# Sequence Changes in a Minibinder Against an FMN Reductase-like Domain

The target is an NADPH-dependent FMN reductase-like domain-containing protein from Bacteria.

Target sequence: MLILGINGSPRKLGNTDILLEHALLGAKSAGAETNRINLGELKYAPCLSCDKQRKDGVCIVKDDMDKVYADIDKADGIIVASPVYFGSVSAQLKMMIDRFQCYWSAKYIHKTINPGKAKYGAFICAEASNNESFFENSRSVVKNLFVTLDIKYKEELLCRGLENKGEVSNNKEYLLQAEKLGAELVKEKYRL

Starting binder sequence: QKLTDDEDQDALDLFHYYMAAKMTGEDEPGENPEGDERSKEAKAFFATPLGKEAYDTFIRLLF

Co-folded model of the target and the binder:
């Protein structure tokens, strides 16, 4: 079993970076192999609205999204992590998500996708405030990606009050919850 | 009437099929017969009272 972590944070050693690392440690402890993508390290364009030109779900833009497409395809489970920026997910994560518009059109408009075996997914979100609508907005963005890609939304961790970079390192409860999230995602997939 | 978490996720998948049909103005047959069946399910579901409530929720949260 392979669990892919996708970090939407633009900077290393932020709260979501640390939380995602602990979730992947939890997945490893439950017997999974893990892989990780840090979107801040990739070079990729936003969606150019080219979906009407291809019916097979393959985007014509060739950039570092090719690694994202390949790694998602290989994975049995996906953990997405993002800070809250302006009441939603990071721009890096949203740009990555938008690059699945061609897949969305192939699945829902052209009906050419045979998705095969469903994958399992989880969302980790960190915010400085305690605003439930920001979590709800961010969750909705990720749920739309997951539904589109036939990823079952099984686990989430919503961390509040993380104002400083890396502050979560001092929050043992959140770190343990992240580890549990990763372990539970693996156990749920094995039960199917 | 309330959807479970699994039913919410399935309803969201149907919502995307429903919105796709609205974008094209018709329900286009595809190479995947399961996709054609899901489009029919979407049309039927969103005509029900529960489906209309789910539609309003998805529209408010996603658009």
């Amino acid at each position: 079993m392979l669990i892919l972590g996708i970090n939407g944070s633009p900077r290393k050693l932020g709260n979501t970076d640390i939380l995602l690392e602990h979730a992947l440690l939890g997945a490893k402890s439950a017997g999974a192999e893990t892989n990780r993508i840090n979107l801040g390290e990739l070079k990729y364009a936003p969606c150019l609205s080219c979906d009407k030109q291809r019916k097979d779900g393959v985007c014509i833009v060739k950039d570092d999204m090719d690694k994202v497409y390949a790694d998602i395809d290989k994975a049995d489970g996906i953990i997405v992590a993002s800070p809250v920026y302006f009441g939603s997910v990071s721009a890096q994560l949203k740009m990555m998500i938008d690059r699945f518009q061609c897949y969305w059109s192939a699945k829902y408009i052209h009906k050419t996708i045979n998705p095969g075996k469903a994958k399992y997914g989880a969302f980790i979100c960190a915010e400085a405030s305690n605003n439930e609508s920001f979590f709800e907005n961010s969750r909705s963005v990720v749920k739309n990606l997951f539904v589109t890609l036939d990823i079952k939304y099984k686990e989430e961790l919503l961390c509040r009050g993380l104002e400083n970079k890396g502050e979560v390192s001092n929050n043992k409860e959140y770190l343990l919850q992240a580890e549990k999230l990763g372990a539970e995602l693996v156990k749920e997939k094995y039960r199917l | 009437q309330k959807l479970t978490d699994d039913e919410d996720q399935d309803a969201l998948d149907l919502f995307h099929y429903y919105m796709a049909a609205k974008m094209t103005g018709e329900d286009e047959p595809g190479e995947n017969p399961e996709g054609d069946e899901r489009s029919k399910e979407a049309k039927a579901f969103f005509a029900t009272p529960l489906g209309k409530e789910a539609y309003d929720t998805f529209i408010r949260l996603l658009f």

All structures below, and every gain, loss or lack of effect, are computational estimates; none has been measured.

## 1. Asp36Asn

Where Asp36Asn is made in the starting design, this binder's predicted affinity climbs. The change becomes part of the running best.

Residue 36 lies in the binder's second helix. As aspartate, it forms a salt bridge with the target's Lys111. Asparagine has a similar size but no charge, and it makes only marginal contact with that lysine. Two neighbouring contacts also disappear: the packing of the binder's Glu31 on the target's Thr112, and the hydrogen bond from the binder's Ser39 to Lys111.

The contacts therefore do not explain the gain. They show only that Lys111 keeps other partners, among them the binder's Asp27, so the charge at position 36 may be dispensable.

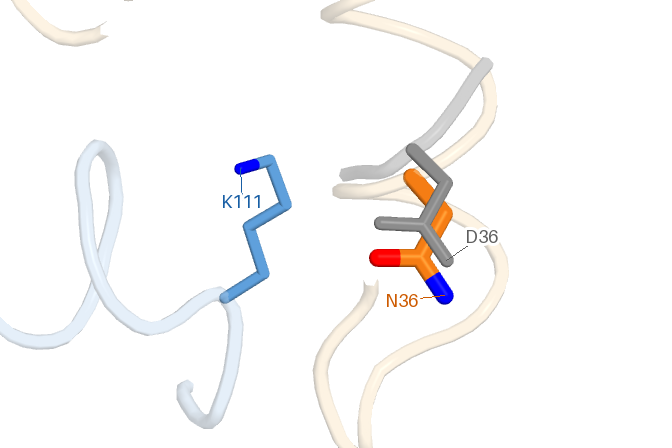
Close-up of Asp36Asn, with the old side chain in gray, the new one in orange and the target's Lys111 in blue. Only one of the repeated predictions is pictured each time, with dashes for its possible hydrogen bonds; the text follows the consensus of the predictions, so the two can differ.

## 2. Asp13Tyr + Phe63Gln

Our model estimates that Asp13Tyr + Phe63Gln, made together, strongly diminishes binding. The running best is unchanged.

Asp13 sits in the binder's first helix. It forms a salt bridge with the target's Lys107, hydrogen-bonds to Tyr108, and packs on Tyr108 and Val147, although it also lies near the like-charged Asp150. Tyrosine at this position only packs on Lys107. The binder's His16 gains packing on the target's Asn144, which evidently does not compensate in the prediction.

Position 63, in a loop at the end of the chain, has no steady target contact before or after. The lost contacts all belong to position 13, where a bulky aromatic ring cannot replace a compact negative charge. That is the likelier source of the loss, but the two changes are not tested separately.

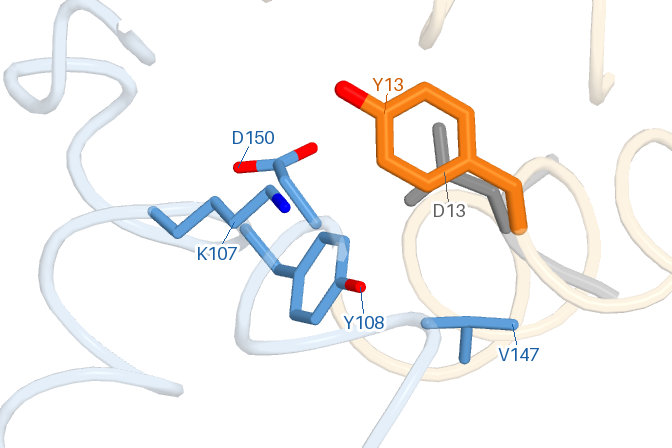
Close-up of Asp13Tyr, with the target's Lys107, Tyr108, Val147 and Asp150.

## 3. His16Phe + Ala20Pro

Applied to this binder, His16Phe + Ala20Pro is predicted to be highly detrimental to binding the target. Neither change is kept.

Both positions are in the first helix. His16 hydrogen-bonds to the target's Trp104 and Asn144 and packs on Tyr108, while the small Ala20 packs on Trp104, Tyr108 and Ile109. With both replaced, the model no longer places either residue reliably against the target, so there are no new contacts to interpret.

Phenylalanine cannot make the side-chain hydrogen bonds of histidine, and proline commonly disrupts a helix when placed within one. Either could contribute, and the pair does not show which matters more.

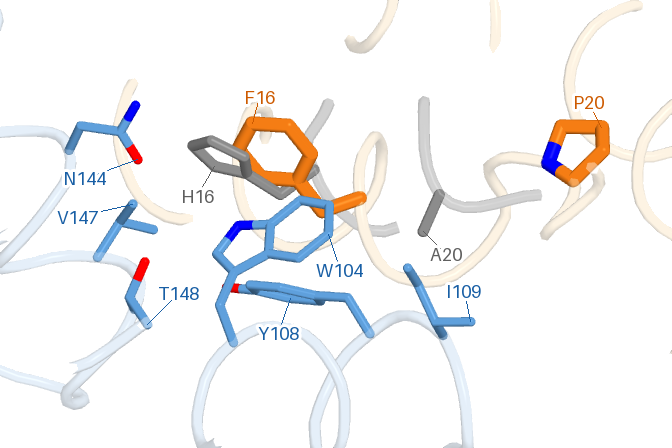
Close-up of His16Phe + Ala20Pro, with the target's Trp104, Tyr108, Ile109, Asn144, Val147 and Thr148.

## 4. Asp13Glu

Where Asp13Glu is made, this binder's affinity is predicted to slip. Aspartate stays in the running best.

Glutamate keeps the negative charge of Asp13 but carries it on a longer side chain. It retains the packing on the target's Tyr108 and Val147, yet loses both the salt bridge with Lys107 and the hydrogen bond to Tyr108. The like charge of the target's Asp150 remains close.

The loss suggests that negative charge alone is not enough here, and that the length of the side chain also matters.

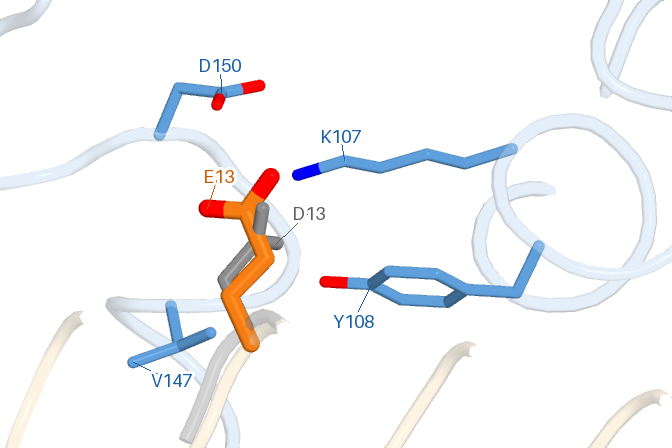
Close-up of Asp13Glu, with the target's Lys107, Tyr108, Val147 and Asp150.

## 5. Leu12Ile

Our model estimates that Leu12Ile leaves binding about the same. The change is not carried forward.

Leu12, in the first helix, packs on the target's Lys143, Asn144 and Val147. Isoleucine keeps the contacts with Lys143 and Val147 but gives up the one with Asn144. Elsewhere, the binder's Asp8 gains a salt bridge with Lys143.

The two side chains are equally greasy and similar in size, which fits the small effect: the position remains a hydrophobic contact in either form.

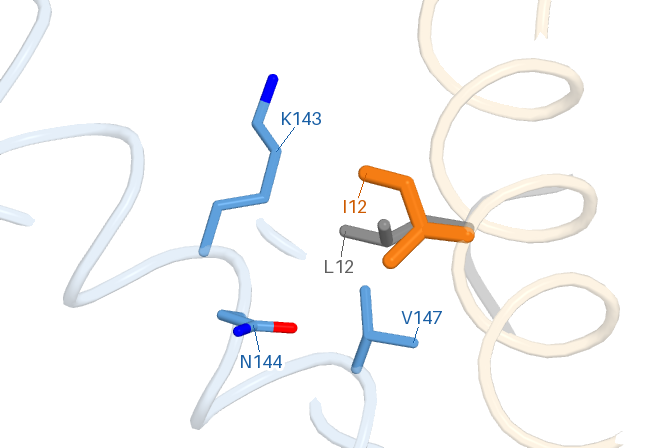
Close-up of Leu12Ile, with the target's Lys143, Asn144 and Val147.

## 6. Tyr17Met

Applied to this binder, Tyr17Met is predicted to be detrimental to binding the target. Tyrosine is retained.

Tyr17 is in the first helix and packs on the target's Tyr108. Methionine packs on the same residue, so the list of contacts does not change even though the prediction worsens.

What does change is the character of the side chain: a flexible, unbranched one takes the place of an aromatic ring. An aromatic partner may suit the target's tyrosine better, though this is an inference from chemistry and not something the contacts show.

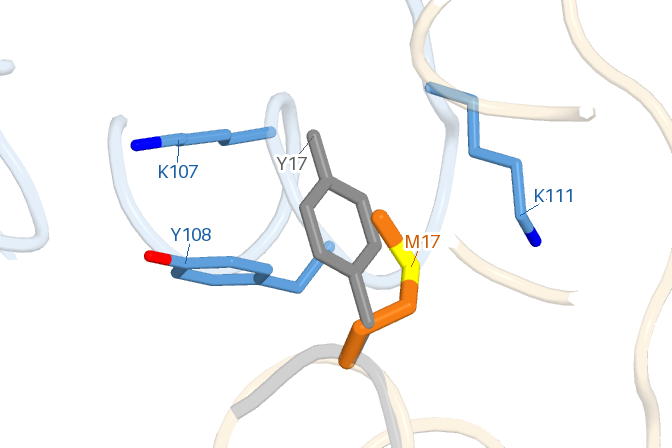
Close-up of Tyr17Met, with the target's Lys107, Tyr108 and Lys111.

## 7. His16Asn

Where His16Asn is made, this binder's predicted affinity climbs. The change joins Asp36Asn in the running best.

His16 hydrogen-bonds to the target's Trp104 and Asn144 and packs on Tyr108. Asparagine keeps both hydrogen bonds, adds one to Tyr108, and packs on Trp104 as well as Tyr108. In the third helix, the binder's Arg60 gains a salt bridge with the target's Glu136, and Leu61 comes to pack on that same residue.

A likely reason is that asparagine, smaller than histidine but still polar, meets this mixed aromatic and polar patch more fully. The new contacts in the third helix may also contribute.

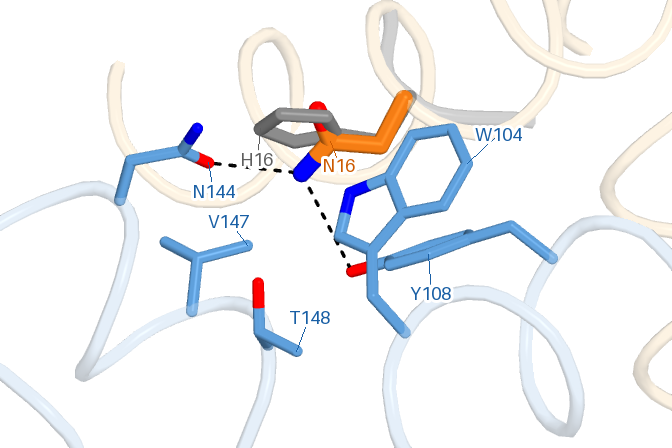
Close-up of His16Asn, with the target's Trp104, Tyr108, Asn144, Val147 and Thr148.

## 8. Asp13Asn

Our model estimates that Asp13Asn does not appreciably change binding. Aspartate remains in the running best.

Asparagine is close to aspartate in size but uncharged. It loses the salt bridge with the target's Lys107 and the packing on Tyr108, while keeping the hydrogen bond to Tyr108 and the packing on Val147.

The near-neutral result suggests that the hydrogen bond to Tyr108 matters more here than the salt bridge. The glutamate and tyrosine tried at this position both lose that hydrogen bond, and both are predicted to bind less well, although the tyrosine came with a second change.

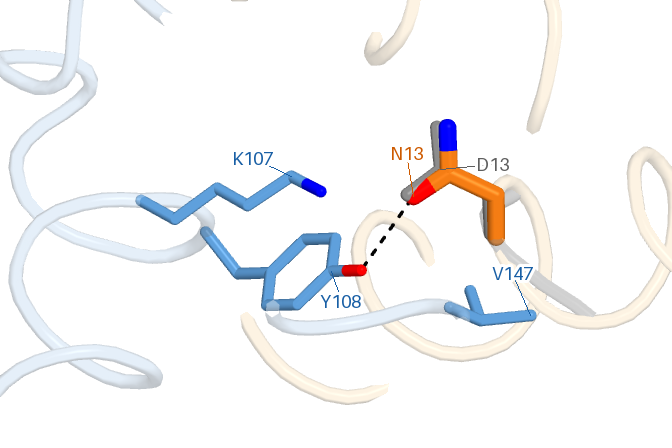
Close-up of Asp13Asn, with the target's Lys107, Tyr108 and Val147.

## 9. Tyr17Ala

Applied to this binder, Tyr17Ala is predicted to be highly detrimental to binding the target. The running best keeps its tyrosine.

Tyr17 packs on the target's Tyr108, whereas alanine scarcely reaches it. The neighbouring Asn16 of the binder also loses its hydrogen bond to Tyr108.

The simplest reading is one of size: alanine is too small to cover the target's aromatic ring. The predicted loss is large, while that of methionine, which retains the packing, is more moderate.

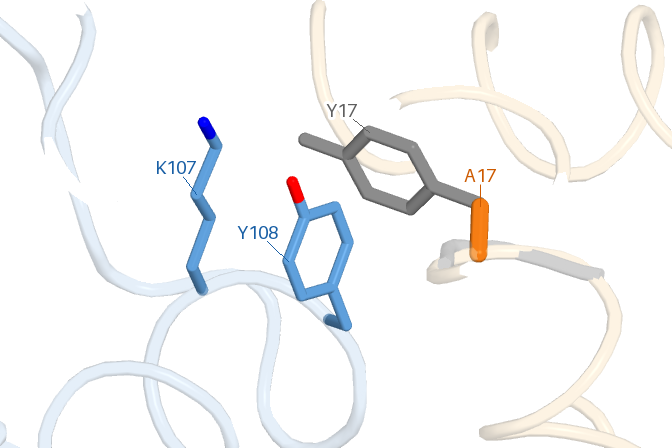
Close-up of Tyr17Ala, with the target's Lys107 and Tyr108.

## 10. Asp13Glu

Where Asp13Glu is made again, now with asparagine at position 16, this binder's affinity is predicted to slip. Aspartate is retained.

In this background, glutamate does form the salt bridge with the target's Lys107, and it still packs on Tyr108 and Val147. It does not recover the hydrogen bond to Tyr108, and the binder's Asn16 loses its own hydrogen bond to that tyrosine. The target's Asp150 lies nearby with the same charge.

Keeping the salt bridge thus does not rescue the change, which again points to the polar contact with Tyr108 as the more important feature.

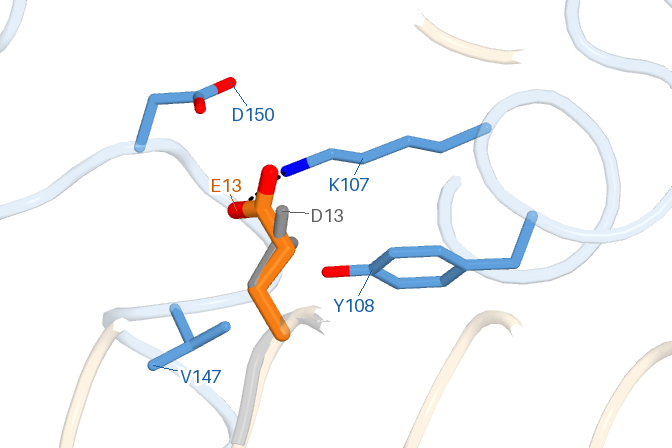
Close-up of Asp13Glu, with the target's Lys107, Tyr108, Val147 and Asp150.

## 11. Ala20Gly + Asn36Asp

Our model estimates that Ala20Gly + Asn36Asp strongly diminishes binding. Neither change is kept.

Ala20 packs on the target's Trp104, Tyr108 and Ile109 from the first helix, while Asn36 makes only slight contact with Lys111 from the second. After the double change, neither residue has a reliably predicted position at the interface.

Glycine removes the methyl group that provides the packing at position 20, and it also tends to loosen helices. Asn36Asp restores the original aspartate, whose replacement was predicted to help. Both may therefore contribute, and their shares cannot be separated.

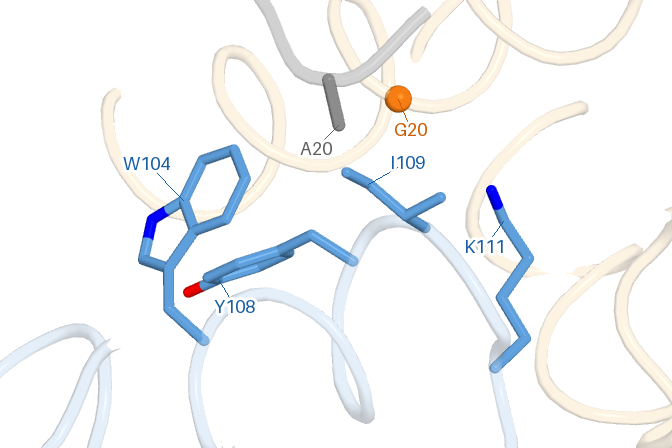
Close-up of Ala20Gly, with the target's Trp104, Tyr108, Ile109 and Lys111.

## 12. Glu28Gln

Applied to this binder, Glu28Gln is predicted to be roughly neutral for binding the target. Glutamate stays in the running best.

Position 28 is in the loop after the first helix. Its contact with the target is a hydrogen bond from the binder's backbone to Lys111, and this is the same with either residue.

Because the side chain is not what makes the contact, exchanging a charged group for a neutral one of similar size would be expected to matter little.

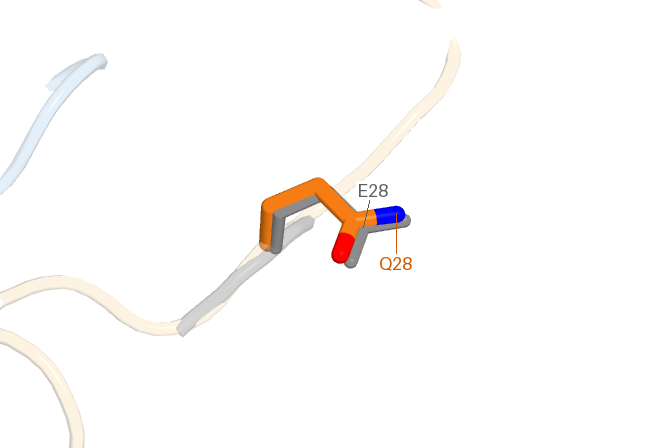
Close-up of Glu28Gln, with no target residue close enough to be drawn.

## 13. Asp8Glu + Glu28Lys

Where Asp8Glu + Glu28Lys is made, this binder's predicted affinity climbs. Both changes enter the running best.

Asp8, near the start of the first helix, makes only slight contact with the target's Lys143. The longer glutamate keeps the negative charge and forms a salt bridge with that lysine. At position 28, lysine preserves the backbone hydrogen bond to Lys111. The binder's Gln9 also gains a side-chain hydrogen bond to the backbone of the target's Ile151.

The new salt bridge offers a plausible reason for the gain, but the changes were made together, so a contribution from Lys28 cannot be excluded.

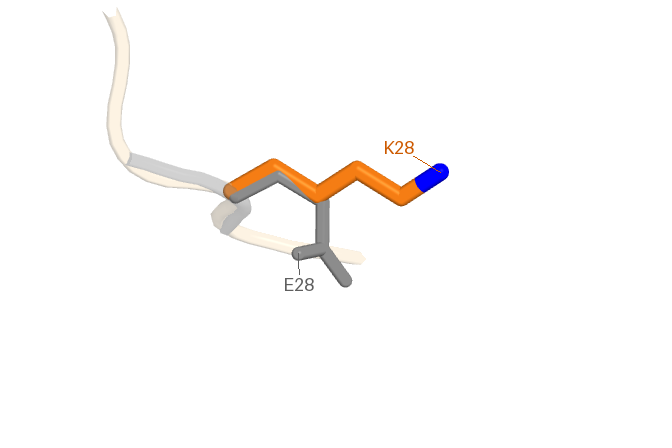
Close-up of Glu28Lys, with no target residue close enough to be drawn.

## 14. Tyr17Leu + Asp27Asn

Our model estimates that Tyr17Leu + Asp27Asn strongly diminishes binding. The running best is unchanged.

Leucine at position 17 still packs on the target's Tyr108, but without an aromatic ring. In the loop, Asp27 forms a salt bridge with the target's Lys111, which asparagine replaces with an uncharged hydrogen bond. The binder's Asn32 loses its packing on Thr112 and Ile113. Ser39 gains a hydrogen bond to Lys111, and Leu61 gains packing on Ser140.

Loss of the ring and loss of the charge are both reasonable causes, and this trial does not tell them apart.

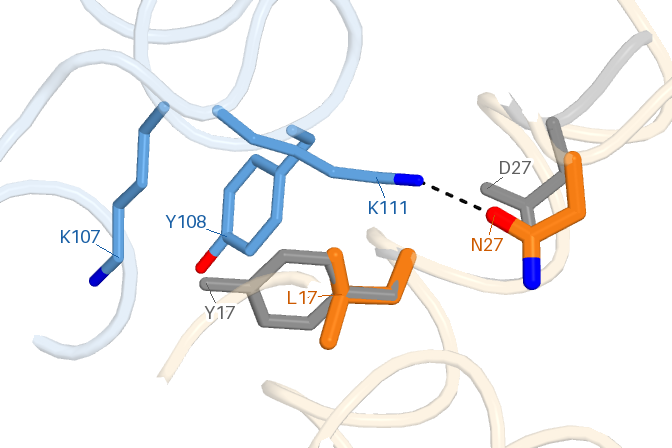
Close-up of Tyr17Leu + Asp27Asn, with the target's Lys107, Tyr108 and Lys111.

## 15. Tyr17Ala + Asn36Tyr

Applied to this binder, Tyr17Ala + Asn36Tyr is predicted to be highly detrimental to binding the target. Neither change is kept.

Alanine at position 17 retains some packing on the target's Tyr108, and Tyr36 has no steady target contact. Around Lys111, the binder loses the salt bridge from Asp27 and the backbone hydrogen bond from Lys28, while Glu26 gains a salt bridge. Ala20 no longer packs on Ile109. New contacts from Asp6 to the target's Lys154 and from Leu61 to Ser140 do not offset the predicted loss.

Tyr17Ala alone was already strongly unfavourable, so the small side chain probably accounts for much of this result. The part played by Tyr36 remains unknown.

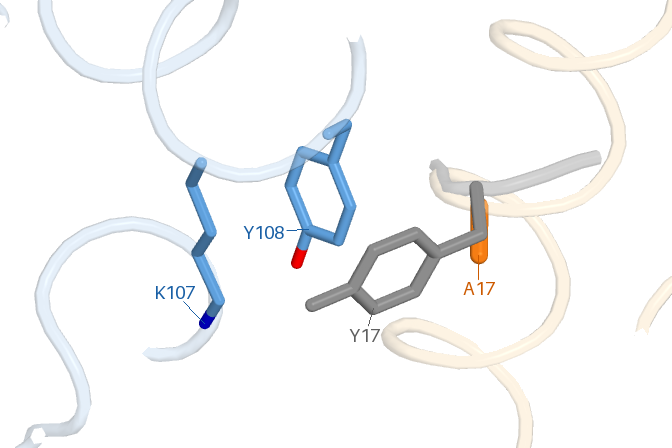
Close-up of Tyr17Ala, with the target's Lys107 and Tyr108.

## The Final Design

The overall best is the design reached with Asp8Glu + Glu28Lys, which also carries Asp36Asn and His16Asn. It is predicted to bind far better than the starting design.

Final binder sequence: QKLTDDEEQDALDLFNYYMAAKMTGEDKPGENPEGNERSKEAKAFFATPLGKEAYDTFIRLLF

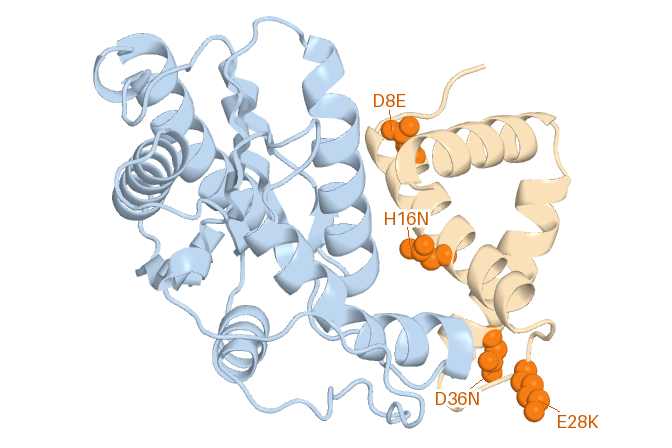
The whole final complex, with the target in pale blue, the binder in pale orange, and the side chains that differ from the start shown as orange spheres.

## What This Target Wants from a Binder

The predictions favor a first helix that carries most of the interface. Its centre faces the target's Trp104 and Tyr108. Position 17 should hold a tyrosine: methionine is predicted to be worse, alanine much worse, and leucine much worse in a paired change. Position 16 favors a compact polar residue, with asparagine preferred to histidine. Position 13 calls for a short side chain that can hydrogen-bond to Tyr108; aspartate and asparagine are predicted to be about equal, while glutamate is worse in both backgrounds tried. Alanine is the safest choice at position 20, since proline and glycine both appear in strongly unfavourable pairs, though neither was tested alone.

Toward the target's Lys143, Asn144 and Val147, position 12 needs a greasy side chain, either leucine or isoleucine. Glutamate at position 8 can pair with Lys143, a probable but unisolated benefit.

Around Lys111, the loop contributes backbone hydrogen bonds and the charge of Asp27, which is best kept even though its replacement was tested only alongside the loss of Tyr17. More negative charge is not automatically better: asparagine is favored over aspartate at position 36, for reasons the contacts leave open. The side chain at position 28 appears tolerant, because its backbone makes the contact.